Substitutions in a minibinder against a CarD-like domain

The target was the CarD-like/TRCF RNAP-interacting domain-containing protein from Butyricicoccus.

Target sequence: MYQAGDLIMYGSTGVCRVESVGKLDGNPRDNTQYYKLAPVFDTETIYTPIDTKAFMRPVMTREQAEELIARIPDIPEDVCGGCDIKMLSERYRACLNTHENDDLIRLIKSVYLKNERSIKAGRHMGQIDQQYMKRAEKLLYGELAVALDMEFDQIQPYIKKRMGHAKKKTAES

Starting binder: QEREALSLSEIAELFGEDDVNFTIIERRRDGKRYIFVYAEDGGNYNLVYTFVMENDKYYLYYAEEYRQ

Structure prediction before any mutation:
Amino acid sequence: MYQAGDLIMYGSTGVCRVESVGKLDGNPRDNTQYYKLAPVFDTETIYTPIDTKAFMRPVMTREQAEELIARIPDIPEDVCGGCDIKMLSERYRACLNTHENDDLIRLIKSVYLKNERSIKAGRHMGQIDQQYMKRAEKLLYGELAVALDMEFDQIQPYIKKRMGHAKKKTAES
Amino acid sequence: QEREALSLSEIAELFGEDDVNFTIIERRRDGKRYIFVYAEDGGNYNLVYTFVMENDKYYLYYAEEYRQ
């Protein structure tokens, strides 16, 4: 049971603040309790029943966020390999539906690799690739921004800096 | 535009099925407040209703055939 002030990951929306828990105003016949959610990076308001089957979990801690970033190099980039467009969409959806950050990273890395190959072949990134990568980035970078107390736009450069630092250490060893 | 205005309780009555979860999303666009109602179907949300809120009343703007 979440309480007002809690920061959570909610469904496909991403990071939200729980604003309140209670009945919808002006509905005396509906005893359903709702979470009132405010997405951190959007201006919409979400009302969802407290017994919803939608995915919900707390935002990771700062320590967990740093540990996840450190693991990024070890995460496979194999979502796009050896499949047609129909199978590709199913794989992307599967990655998003696990609600696991490792799978979001797997998707993002796979799309970056595919896009790099497409550019070399004189093509553009496909609309399906763009759609799913954007959704995965919103979920991942949104949570990391909140966990690390950083702006959304600072997350990708921060990850890149951390990965560059790791490469420098390896080269010096 | 001259469609029926609904109270929040009347909107809740539209969602009277006990085995279907509904999520309500309120957004502001171009100075108007929209209410989007999504029904949960497995791991997906499906838009079922759209309301426009004017003067603390909701006007049905769009409805989808959700259940057969």

All structures were generated by modelling, and all effects on binding were predicted from them rather than measured.

We begin with E2R+N21L+Y62R in the binder. N21, on its first strand, grazed target D51 and T52, while E2 and Y62 had no stable contact. This mutant ranked lower than the start. The binder shifted, with L21 only brushing target K53 and A54, and T23 losing its hydrogen bond to target T48. No substitution could be blamed individually.

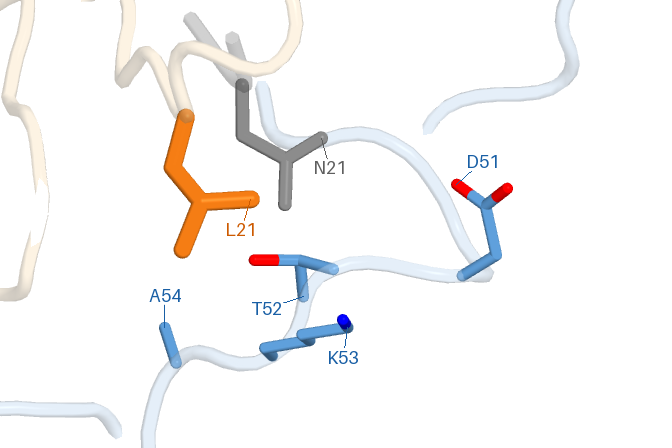
N21L near target D51, T52, K53 and A54, with the old side chain gray, the new one orange and target residues blue. The close-ups each come from a single predicted structure, whose polar contacts are dashed; the discussion ignores those that don't recur across predictions.

L8Q+A12S+F22L also came from the starting design, where helix residue L8 had no steady partner, A12 skimmed target N27 and D30, and strand residue F22 skimmed target Y47 and P49. Computed binding went down sharply. No reliable pose emerged, perhaps because the binder's face had lost hydrophobic surface.

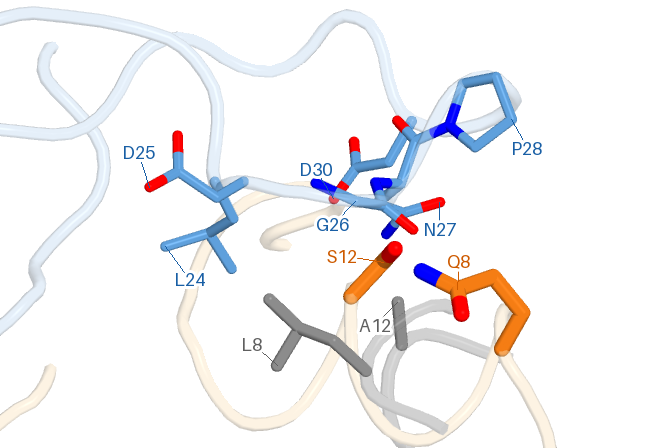
A12S and L8Q, overlaid on the earlier pose, near target L24 to P28 and D30.

S7T+G16Y+D18A changed a loop residue and two helix residues, none in steady contact with the target. The mutant ranked far higher and became the incumbent. In a shifted pose, Y16 lay against target T32, P49 and D51 and hydrogen-bonded to D51. T7 grazed target D25, and A18 stayed uninvolved. Tyrosine offers a broad ring and a hydroxyl where glycine has no side chain, making it the likeliest contributor, though it was not tested alone.

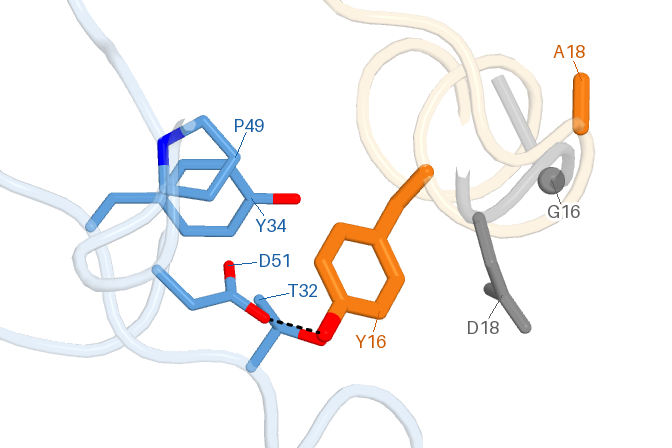
G16Y and D18A, with the old binder overlaid on the new pose, near target T32, Y34, P49 and D51.

Next came L8Y+F22Y. In the incumbent, L8 rested on target L24 and Y47, its backbone hydrogen-bonding to D25, and F22 rested on target Y34 and P49. Computed binding dropped steeply, and the complex could not be modelled with confidence. These largely nonpolar sites may have lacked room for extra bulk or partners for hydroxyls.

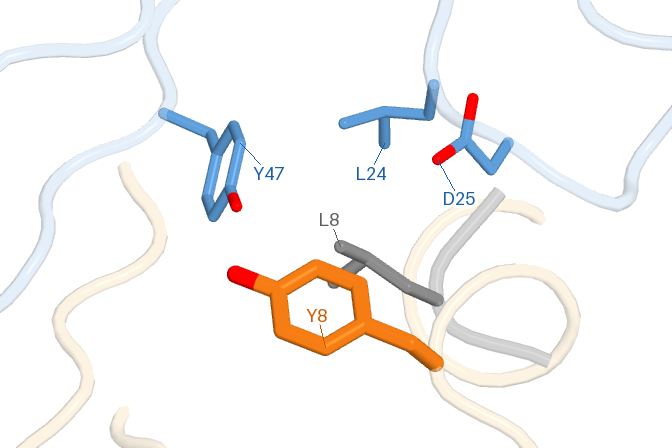
L8Y near target L24, D25 and Y47.

L8F+I24A+R27H altered the same leucine and two strand residues. I24 paired its backbone with target Y47 and leaned on it, while R27 formed a salt bridge with target E44. The mutant ranked far lower and had no dependable pose. Crowding at position 8, lost packing at 24 or lost charge at 27 could each have contributed.

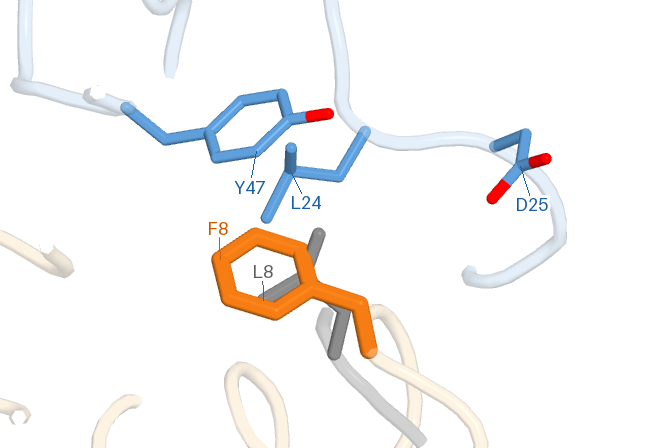
L8F near target L24, D25 and Y47.

In N21L+I25V, the outgoing asparagine hydrogen-bonded to target T52, and the isoleucine lay against target E44. Computed binding went up, and both substitutions were kept. L21 settled onto target K53 and A54, while V25 retained the E44 contact. Leucine plausibly suited the methyl of alanine and the hydrocarbon stem of lysine. N21L had also appeared in a lower-ranked mutant, so its value may have depended on the pose or the accompanying substitutions.

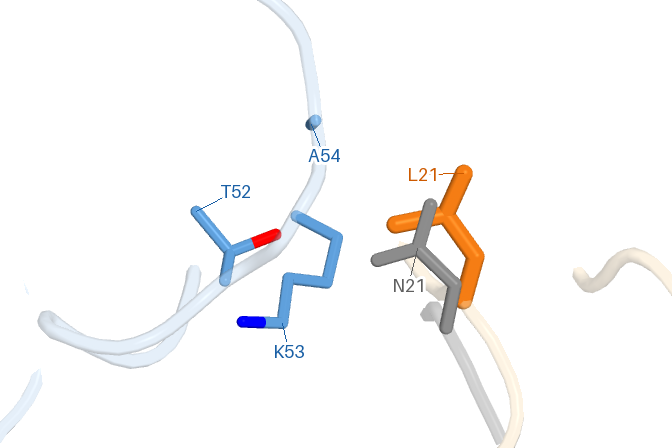
N21L near target T52, K53 and A54.

F22Q+E26F replaced the ring on target Y34 and P49, and a glutamate that paired its backbone with target T45 and hydrogen-bonded to Y47. It fell far below the incumbent, with no trustworthy pose. Glutamine probably covered the nonpolar patch poorly, and phenylalanine could not supply glutamate's side-chain hydrogen bond.

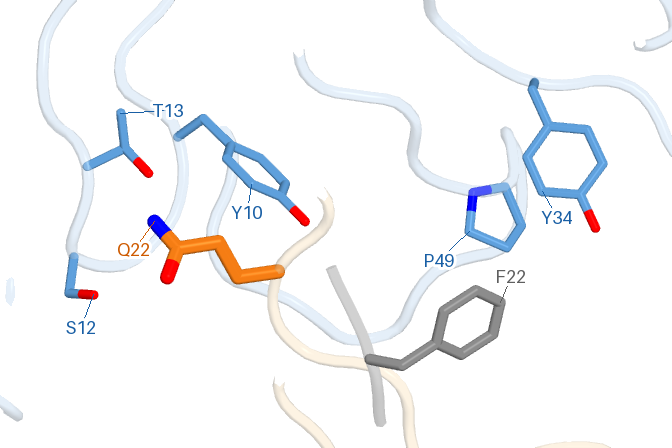
F22Q, overlaid on the earlier pose, near target Y10, S12, T13, Y34 and P49.

Consider A12L+Y16S+R27E. A12 sat against target Y34, Y16 covered target T32, P49 and D51, and R27 bridged to target E44. Computed binding went down heavily. The binder moved, L12 reached target L24 and Y47, and L8 lost its contact with that leucine. S16 merely brushed target Y34, and E27 placed a negative charge beside target E44. Displacement, lost coverage and repulsion were all plausible causes.

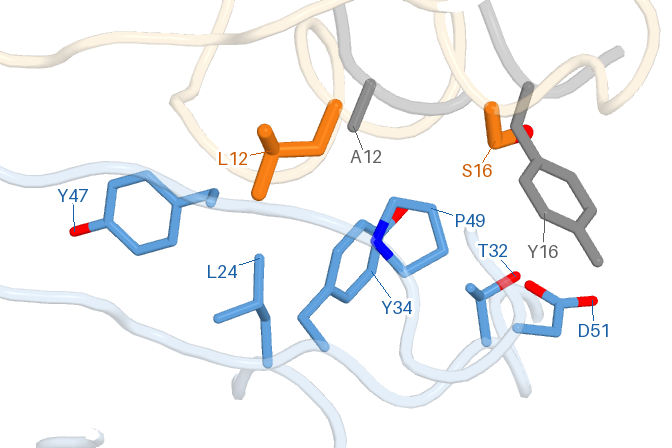
Y16S and A12L near target L24, T32, Y34, Y47, P49 and D51.

L21A+F22S+E26R changed the strand residues touching target K53 and A54, Y34 and P49, and T45 and Y47, respectively. It ranked much lower, and its placement was uncertain. Shrinking adjacent hydrophobic side chains probably removed useful packing, although the charge reversal may also have mattered.

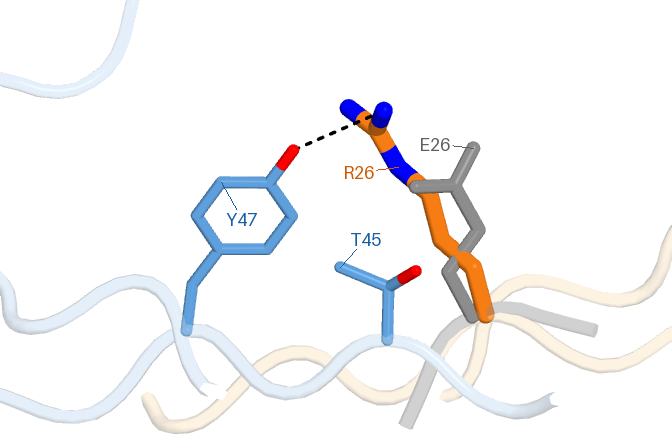
E26R near target T45 and Y47.

T23H+R27K exchanged a strand threonine that touched and hydrogen-bonded to target Y10, along with the arginine facing target E44. Computed binding went down. Yet H23 kept the hydrogen bond and added packing on target I46 and T48, and K27 kept the salt bridge. The contacts did not explain the decline.

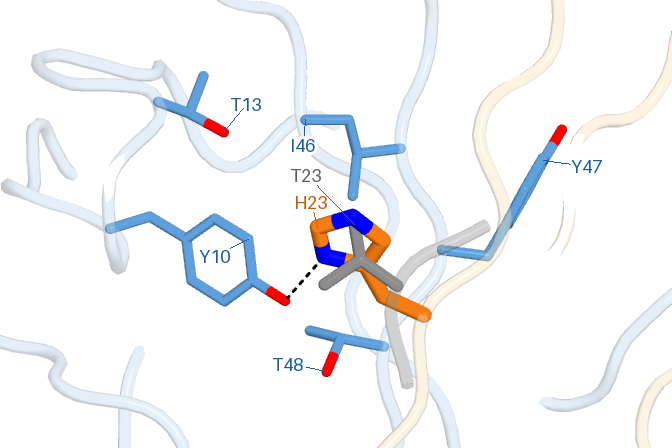
T23H near target Y10, T13, I46, Y47 and T48.

In S9A+L60Y, helix residue S9 had only glancing contact with target L24 to N27 and D30, and L60, on the fourth strand, had no steady partner. This mutant ranked higher and took over as incumbent. A9 nestled against target L24, G26 and P28, with a backbone hydrogen bond to D25. Binder T7 and E13 also gained contacts with that loop. A small nonpolar side chain may have let the loop close in, though Y60, still without contact, could have acted indirectly.

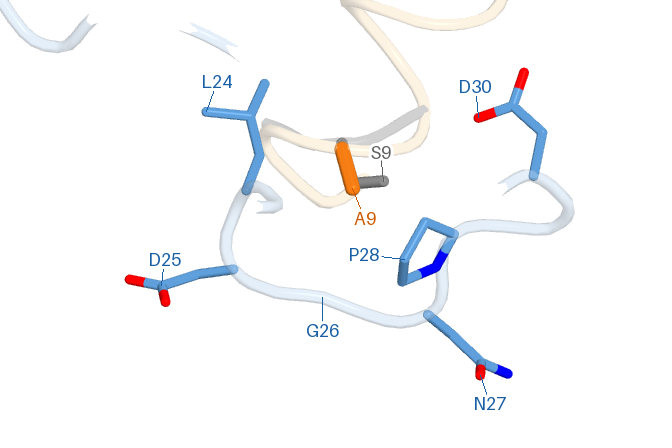
S9A near target L24 to P28 and D30.

E13L+E17K removed two helix glutamates lying near the like charge of target D30. E13 also touched target P28 and R29 and hydrogen-bonded to the backbone of R29 and D30. The ranking was essentially unchanged, and the incumbent stayed. L13 rested on target D30, K17 had no lasting partner, and A9 lost some loop contacts. Relief of repulsion may have offset the lost interactions.

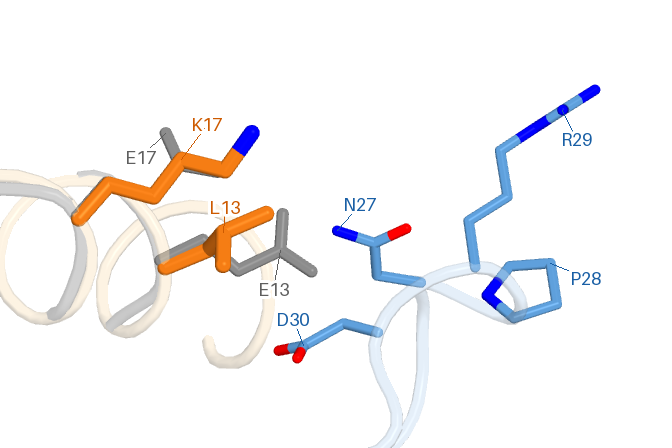
E13L and E17K near target N27, P28, R29 and D30.

Q1N+E17K+Y62R again replaced the glutamate near target D30, together with two residues lacking stable contacts. Computed binding held about level, so these were not kept. None of the new side chains engaged the target, and A9 again lost loop contacts, including its backbone hydrogen bond. That suggested the bond was dispensable.

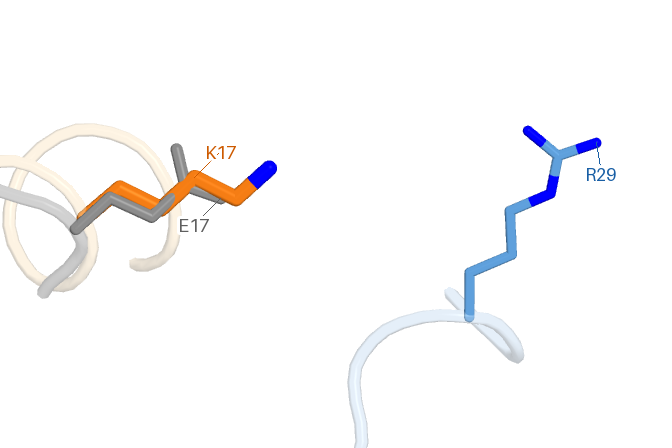
E17K near target R29.

With T7Y+E10T+R27H, the outgoing T7 touched target G26, E10 had no steady partner, and R27 paired with target E44. The mutant landed far lower. Y7 and T10 made no stable contact, H27 only grazed target T43 and E44, and binder A9 and E13 lost target P28. Histidine, shorter and mostly neutral, was probably a poor partner for glutamate.

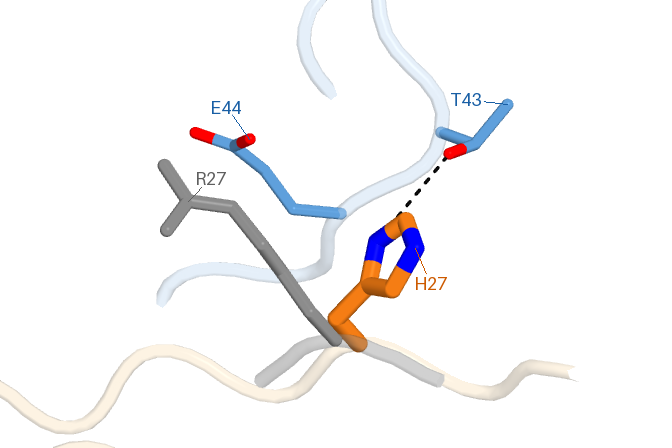
R27H near target T43 and E44.

T7V+Y16L+F22H changed the threonine on target G26 and the aromatic residues flanking target P49. Computed binding went down a long way. In a shifted pose, V7 lost contact, L16 turned to target R29 and D30, and H22 only skimmed target Y34, Y47 and P49. The original rings had likely helped hold the binder in place.

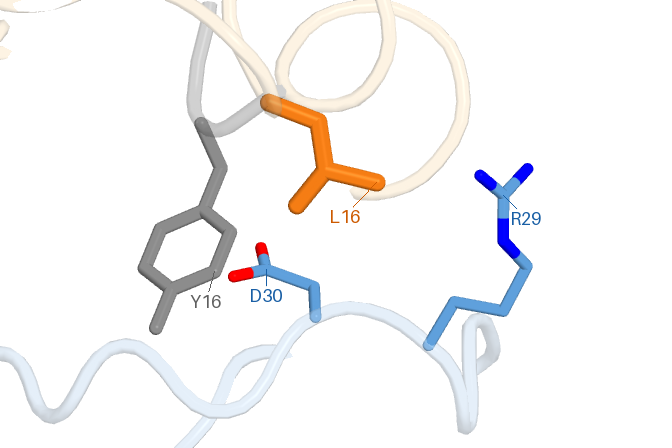
Y16L, with the old binder overlaid on the new pose, near target R29 and D30.

E13D+Y16F+L21Y replaced the glutamate along target P28 to D30, the tyrosine hydrogen-bonded to target D51, and the leucine on target K53 and A54. It ranked far lower. D13 gained a salt bridge to target R29, but F16 retained only target T32, and Y21 only target K53. The missing hydroxyl may have mattered, though the other substitutions clouded that reading.

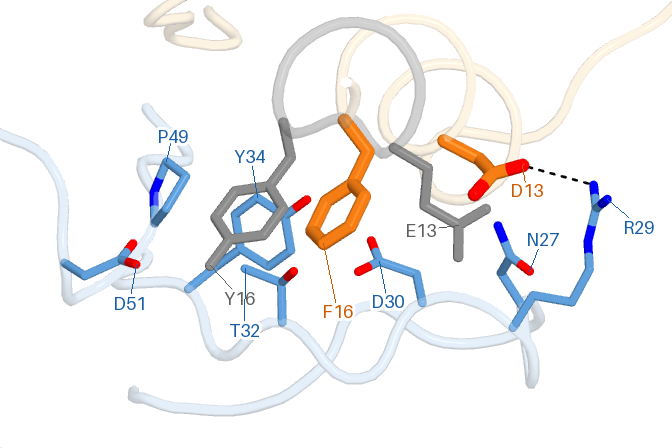
E13D and Y16F near target N27, R29, D30, T32, Y34, P49 and D51.

A9G+E13K+R67I altered the two helix residues lying along the target's L24 to D30 loop, and a tail arginine near the like charge of target R93. Computed binding hardly moved, leaving the incumbent in place. G9 kept the backbone bond to target D25 but lost its packing, K13 formed a salt bridge with target D30, and I67 lay against target R93. Better charge matching may have balanced the lost packing.

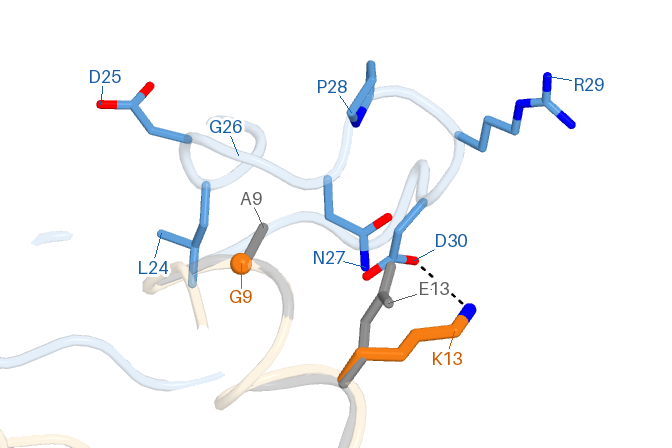
E13K and A9G near target L24 to D30.

The best design carried S7T+S9A+G16Y+D18A+N21L+I25V+L60Y. It ranked far higher than the start, with a confidently predicted interface.

Final binder: QEREALTLAEIAELFYEADVLFTIVERRRDGKRYIFVYAEDGGNYNLVYTFVMENDKYYYYYAEEYRQ

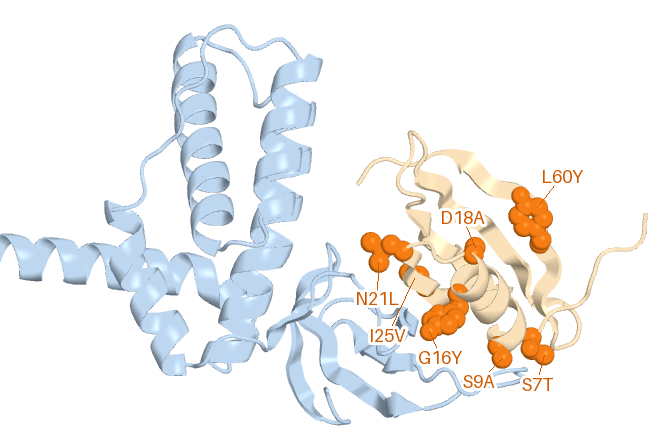
The final complex, with the target pale blue, the binder pale orange and side chains that differ from the start as orange spheres.

So what did this target want? The predictions favored a binder strand whose I24 and E26 paired backbones with target Y47 and T45, supported by hydrophobic packing: L8 on target L24 and Y47, F22 on target Y34 and P49, and L21 on target K53 and A54. They favored a ring with a hydroxyl at binder position 16, reaching target D51, arginine at 27 opposite target E44, and small residues at 9 and 12. Binder positions 13 and 17 appeared tolerant, and improving their charge match brought no net gain.

The predictions argued against aromatics at binder position 8, replacing F22 or Y16, and neutral or acidic residues at 27. Since substitutions always came in groups, each of these preferences remained an inference.